# Nanobody substitutions against a bacterial anti-sigma factor antagonist

The target was a bacterial anti-sigma factor antagonist: MIGVKGLFSVKDFFWEYIVKLDKREEKGVMIVTASEKIDGITSPELENFLTDLIQKTTSNIILDCSDLKYISSAGLRVVLVTAKKLRAQNRELFLSGLNGPAKDVFQLSGFYSILKIFDTTAQALEQE

The starting nanobody, numbered sequentially along its chain, was: EVQLVESGGGLVQAGGSLRLSCVASGINFKRDFLAWYRQPPGNERDWVATILLDDTIEADSVKGRFTVSRDNAKNTLYLQMNSLEPEDTATYYCWDVDNKIWGQGTLVTVSS

All structures and binding outcomes described here were computed, not measured.

## T50P/V97S

With T50P/V97S, predicted binding weakened relative to the starting design, our first parent. The binder's Thr50 in CDR2 had only grazed target Ser109 and Ile114, while Val97 in CDR3 had rested against Ser109. The mutant could not be placed reliably on the target. Proline removes a backbone NH and may have distorted the base of CDR2, but the two effects could not be separated.

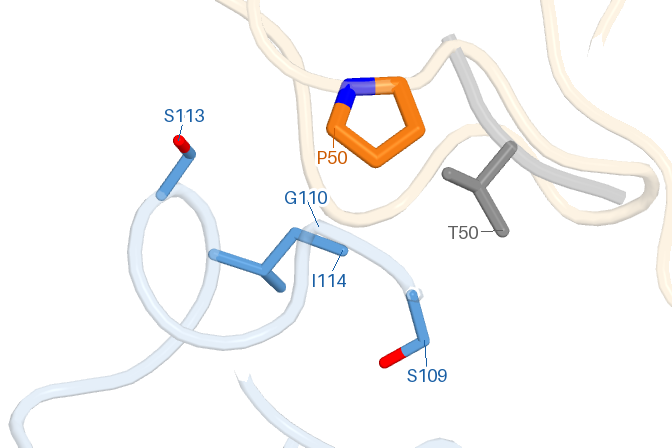
T50P, with the mutant laid onto the parent's pose near target Ser109, Gly110, Ser113 and Ile114 (old side chain gray, new one orange, target residues blue). In every panel, a dashed line is a polar contact in that particular model; the text counts only contacts that most of the models share.

## F33Q/L52Y

With F33Q/L52Y, the binder was predicted to rank below the parent. Its Phe33 in CDR1 had sat against target Leu76, Ser109 and Phe111, and Leu52 in CDR2 against Arg77. No trustworthy pose emerged. A polar glutamine plausibly suited that largely hydrophobic patch poorly, though the bulkier tyrosine may also have contributed.

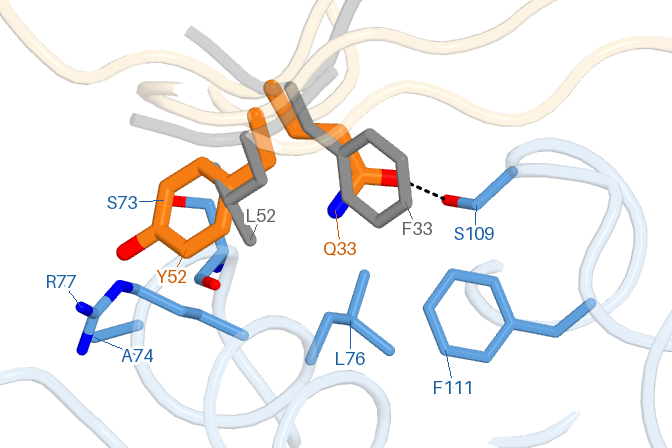
F33Q and L52Y near target Leu76, Arg77, Ser109 and Phe111.

## T50Y/D55Y

The prediction for T50Y/D55Y was that binding went down. The binder's Asp55 in CDR2 had formed a salt bridge with target Arg77 and touched Val81. Tyrosine could not supply that charge, and a second ring at position 50 may have crowded the interface. Without a dependable pose, both explanations remained conjecture.

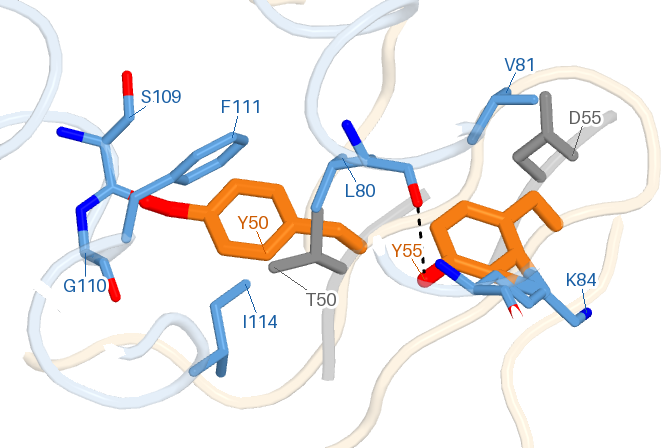
D55Y and T50Y near target Leu80, Val81, Lys84, Ser109 and Ile114.

## L52F/D98N

When L52F/D98N was modeled, the complex was essentially unaffected, and the parent was kept. The binder's Phe52 lay against target Arg77 as leucine had. In CDR3, Asn98 lost the hydrogen bond that aspartate had made to target Ser73, and binder Phe33 parted from Phe111. Either these losses mattered little here or the new ring offset them.

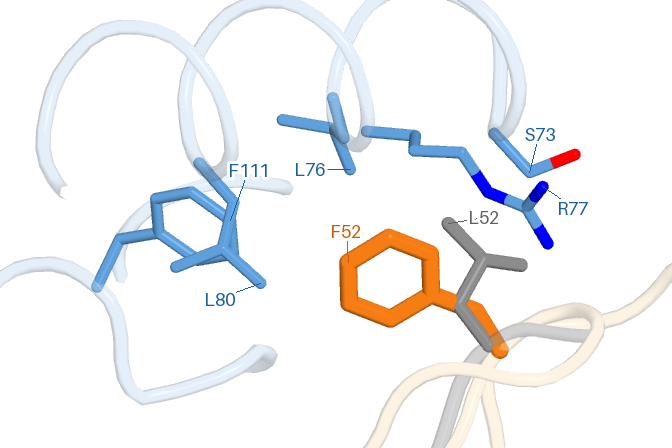
L52F, with the parent laid onto the new pose near target Ser73, Leu76 and Arg77.

## F33L/L53E

On this prediction, F33L/L53E made binding much stronger, and the mutant became the parent. The binder's Leu53 in CDR2 had simply leaned on target Arg77; glutamate kept that contact and added a salt bridge. Leu33 gave up Leu76 but retained Ser109 and Phe111, and its backbone hydrogen-bonded to target Ser73.

Further contacts appeared between binder Tyr37 and target Leu108, Val97 and target Val105, and Asp98 and target Ser73. A smaller side chain at 33 and a complementary charge at 53 may together have let the nanobody settle more closely.

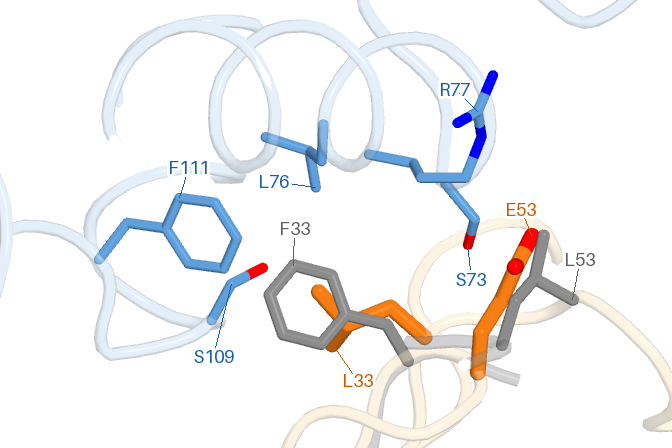
F33L and L53E near target Ser73, Leu76, Arg77, Ser109 and Phe111.

## R31Q/L33F

Here R31Q/L33F lowered predicted binding sharply. The binder's Arg31 had only brushed target Ser73, and glutamine made no lasting contact. The restored Phe33 touched Ser73, Leu76 and Phe111, but lost Ser109 and the backbone hydrogen bond. Binder Leu52, Ile57 and Val97 also lost hydrophobic partners, although Trp47 reached target Ile114. This suggested that the ring fitted less well than leucine, without excluding a role for R31Q.

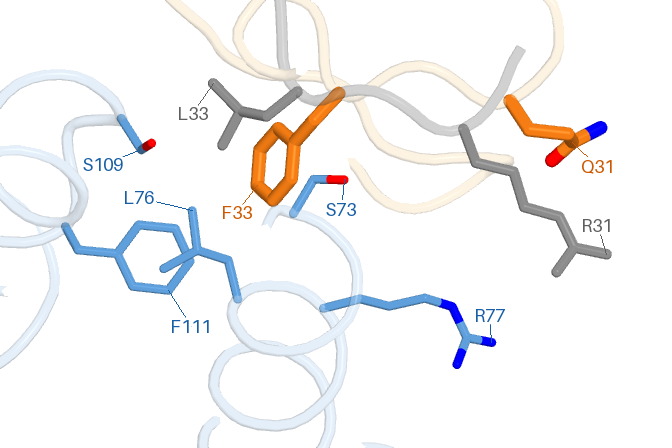
L33F and R31Q near target Ser73, Leu76, Ser109 and Phe111.

## V97G

With V97G, predicted binding held steady, and the parent stayed. Removing the binder's valine side chain abolished its contact with target Val105. Binder Leu33 lost Phe111, and both Leu33 and Asp98 lost a hydrogen bond to target Ser73. Meanwhile, binder Trp47 reached Ser109 and Leu52 reached Phe111, perhaps compensating. Valine thus seemed dispensable, as did those particular hydrogen bonds.

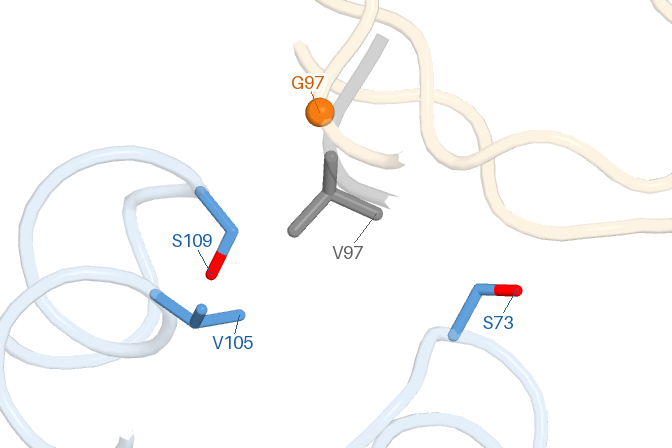
V97G near target Ser73, Val105 and Ser109.

## D55Y/D98E

With D55Y/D98E, the binder likely ranked below the parent. In this parent, Asp55 lay against target Leu80 and paired with Lys84. Tyrosine spread over Leu80, Val81 and Lys84 but forfeited the salt bridge. Binder Glu98 reproduced aspartate's contacts with target Ser73, while Leu33 lost its hydrogen bond and its contact with Phe111. The missing charge at 55 was the likelier cause, though it was not tested alone.

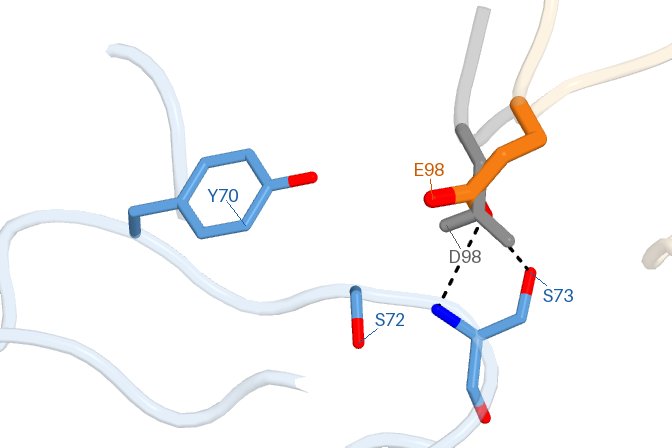
D98E near target Tyr70, Ser72 and Ser73.

## T50G/L52Y/W95Y

For T50G/L52Y/W95Y, computed binding was far down. Gly50 could not make the binder threonine's hydrogen bond to the target's Ser109 backbone. Tyr52 kept only Arg77, where leucine had also touched Ser73 and Leu76, and Tyr95 in CDR3 scarcely reached target Leu108, on which tryptophan had rested. The nanobody shifted, and new contacts, including a salt bridge from its Asp55 to target Arg77, evidently did not make up the difference.

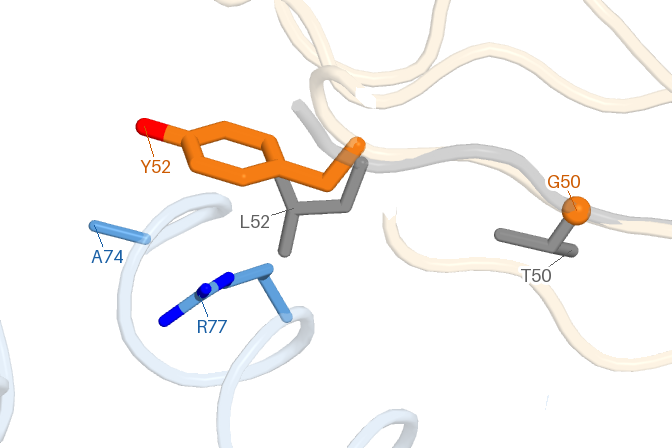
L52Y and T50G, with the parent laid onto the new pose near target Ala74 and Arg77.

## D32V/L33M/L52V

When D32V/L33M/L52V was modeled, the complex was destabilized. Binder Val32 lost aspartate's marginal contact with target Ser73. Met33 lay against Ser73 and Leu76, leaving Ser109 and Phe111 and losing the backbone hydrogen bond, while Val52 touched only Arg77. Binder Tyr37 and Val97 also lost target Leu108 and Val105. The interface seemed to have loosened broadly, with no single substitution clearly responsible.

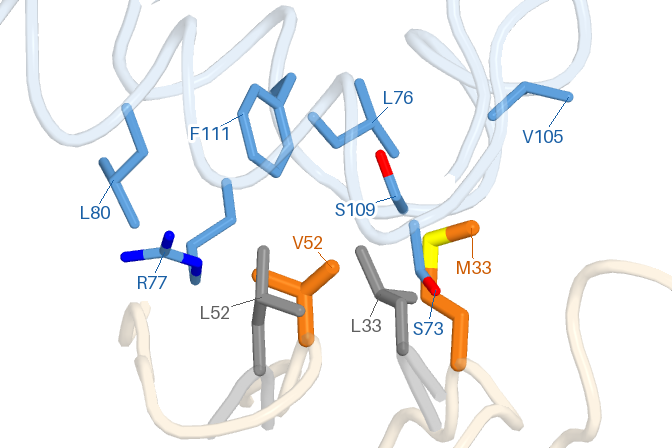
L33M and L52V near target Ser73, Leu76, Arg77, Ser109 and Phe111.

## L52E/E53K/D98S

On this prediction, L52E/E53K/D98S made binding much weaker. The binder's Glu53 had paired with target Arg77, which lysine would be expected to repel. The mutant also put a charge where Leu52 had touched target Leu76 and shortened Asp98, a hydrogen-bonding partner of Ser73. No convincing pose was found, so these explanations rested on the parent's structure.

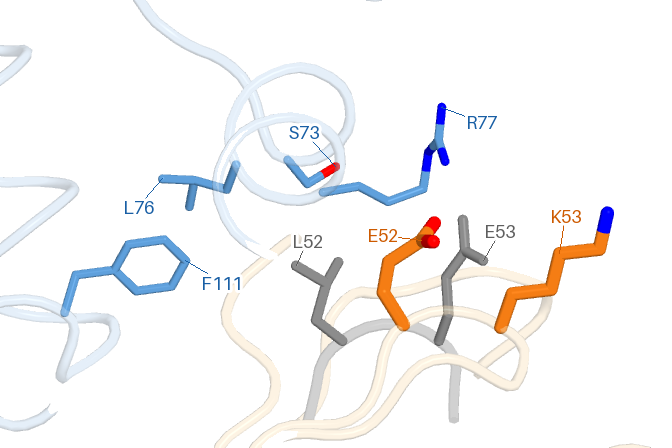
L52E and E53K near target Ser73, Leu76, Arg77 and Phe111.

## L33N/L52A

Here L33N/L52A lowered predicted binding. Binder Asn33 touched target Ser73 and Leu76 and hydrogen-bonded to Ser109, but lost Phe111 and the backbone bond to Ser73. Ala52 still reached Leu76 and Arg77. Binder Trp47 gained contacts, whereas Tyr37 lost target Leu108 and Ile57 lost Phe111. The new polar interactions apparently did not repay the reduced hydrophobic packing.

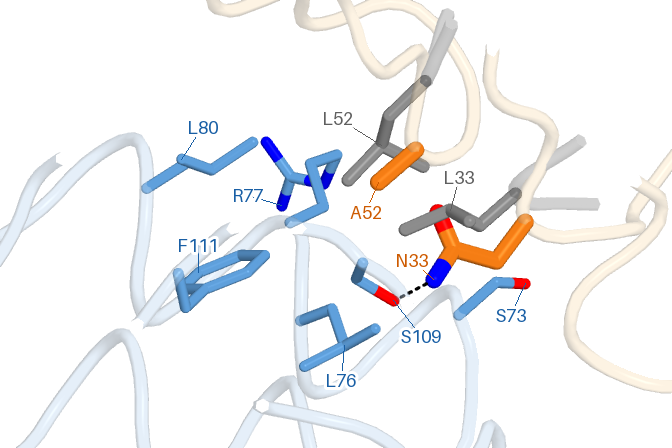
L33N and L52A near target Ser73, Leu76, Arg77, Ser109 and Phe111.

## R31F/T50V/E53R

With R31F/T50V/E53R, predicted binding weakened greatly, and the pose became uncertain. Valine matched the shape of the binder's Thr50 but lacked a hydroxyl to offer the target's Ser109 backbone. Arg53 replaced the partner of target Arg77 with a like charge, and Phe31 replaced a residue at the very edge of the interface. Charge reversal was again a plausible contributor.

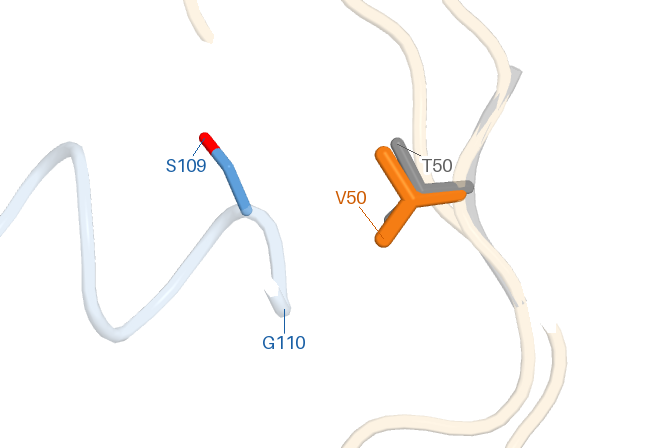
T50V, with the mutant laid onto the parent's pose near target Ser109 and Gly110.

## E53L

With E53L, the binder was predicted to rank far below the parent. Leucine still lay against target Arg77, but the salt bridge was gone. Binder Leu33 lost Phe111 and exchanged its Ser73 hydrogen bond for simple contact, and Trp95 lost target Leu108. This single reversion isolated the value of Glu53 and suggested that its charge helped seat the rest of the interface.

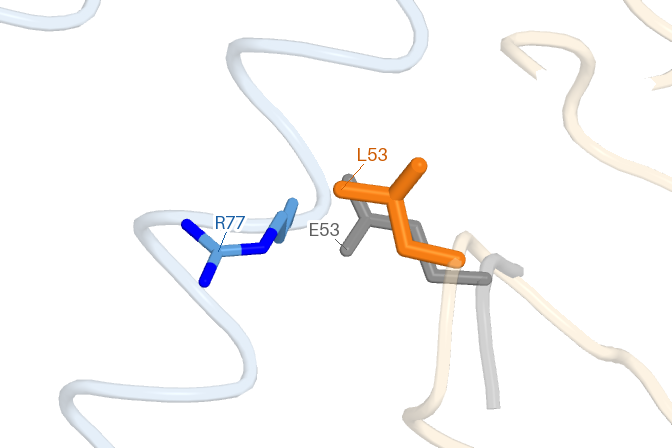
E53L beside target Arg77.

## R31N/L33R/D55N

The computed call for R31N/L33R/D55N was a steep drop in binding. Arginine put a long, charged side chain where the binder's Leu33 had met target Phe111, and Asn55 removed the charge that had paired with Lys84. Either could have been costly, while position 31 had little contact to lose. The mutant gave no reliable pose to distinguish them.

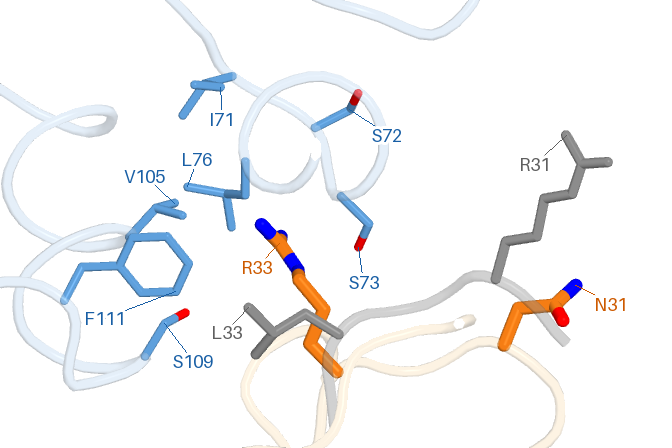
L33R and R31N near target Ser73, Leu76, Ser109 and Phe111.

## E58Y

When E58Y was modeled, the complex was stabilized, and this mutant became the parent. Neither glutamate nor tyrosine at this CDR2 position of the binder made a persistent contact with the target, so the contacts did not explain the gain. An indirect effect on the loop carrying Ile57 was possible.

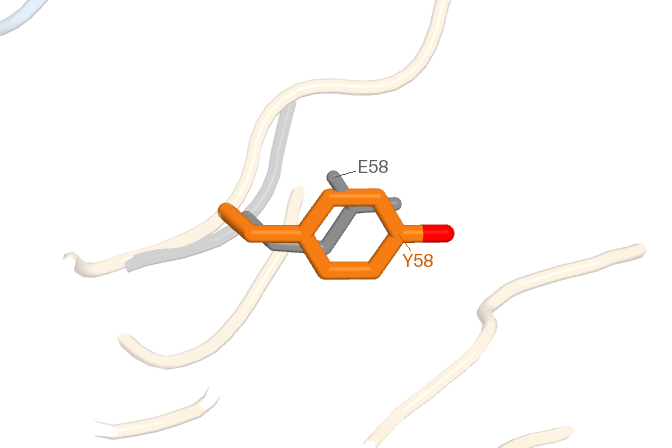
E58Y, with no target residue close enough to be drawn.

## L52V/D54R/D55E

On this prediction, L52V/D54R/D55E made binding stronger, and all three substitutions were carried forward. The binder's longer Glu55 kept the salt bridge to target Lys84 and the contact with Leu80 while also reaching Val81. Val52 kept Arg77 and traded Leu76 for Ser73; position 54 stayed clear of the target before and after.

Binder Thr56 gained a backbone hydrogen bond to Lys84, Trp47 met Ile114, and Leu33 packed against Ser73. Added reach with the charge preserved was an attractive explanation, but no substitution could be credited alone.

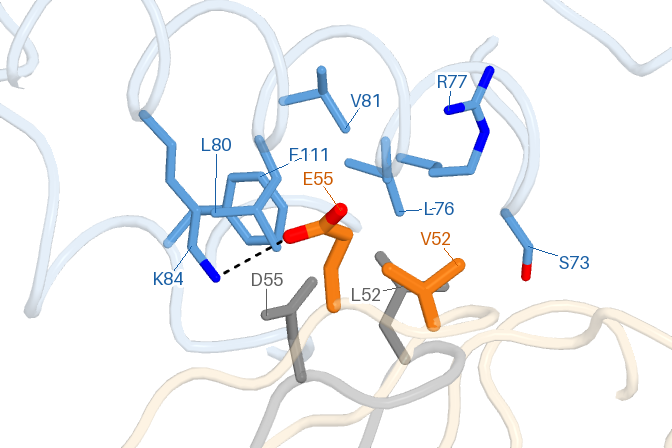
L52V and D55E near target Ser73, Arg77, Leu80, Val81 and Lys84.

## The resulting design and the target's preferences

The best design carried F33L/L52V/L53E/D54R/D55E/E58Y. It was predicted to bind far better than the start, with a confidently modeled interface.

Its sequence was: EVQLVESGGGLVQAGGSLRLSCVASGINFKRDLLAWYRQPPGNERDWVATIVERETIYADSVKGRFTVSRDNAKNTLYLQMNSLEPEDTATYYCWDVDNKIWGQGTLVTVSS

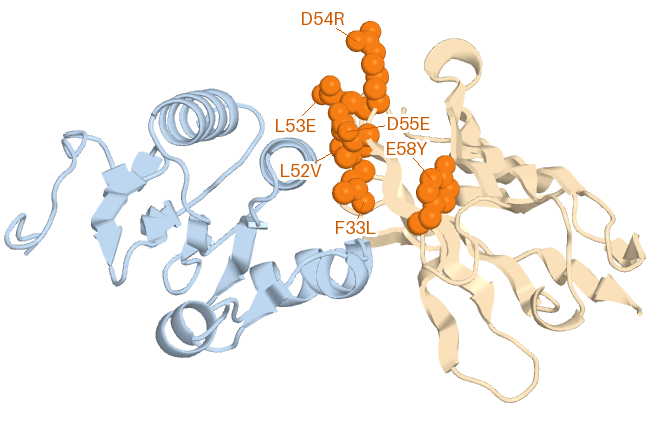
The whole final complex, with the target pale blue, the binder pale orange and side chains that differ from the start as orange spheres.

The predictions favored acidic binder residues opposite the target's helical Arg77 and Lys84. Glutamate at 53 had the clearest support, with aspartate or glutamate at 55. Every mutant that removed or reversed either of these charges fared worse.

At the hydrophobic patch around target Leu76 and Phe111, they favored leucine at binder position 33; aromatic, polar, charged and methionine replacements appeared only in weaker mutants, always alongside other changes. Binder Ile57 covered target Leu80, Phe111 and Ile114, framework Trp47 covered Gly110, Ser113 and Ile114, and Tyr37 and Trp95 met Leu108, although of these only Trp95 was ever varied. Thr50 hydrogen-bonded to the target's Ser109 backbone and Asp98 to Ser73.

Binder position 97 tolerated glycine, position 52 appeared to accept several nonpolar side chains, and tyrosine at 58 helped for reasons unknown. Overall, the predictions favored keeping Thr50 and the hydrophobic contacts, and avoiding a positive charge at 53, an uncharged residue at 53 or 55, and a bulky or polar one at 33.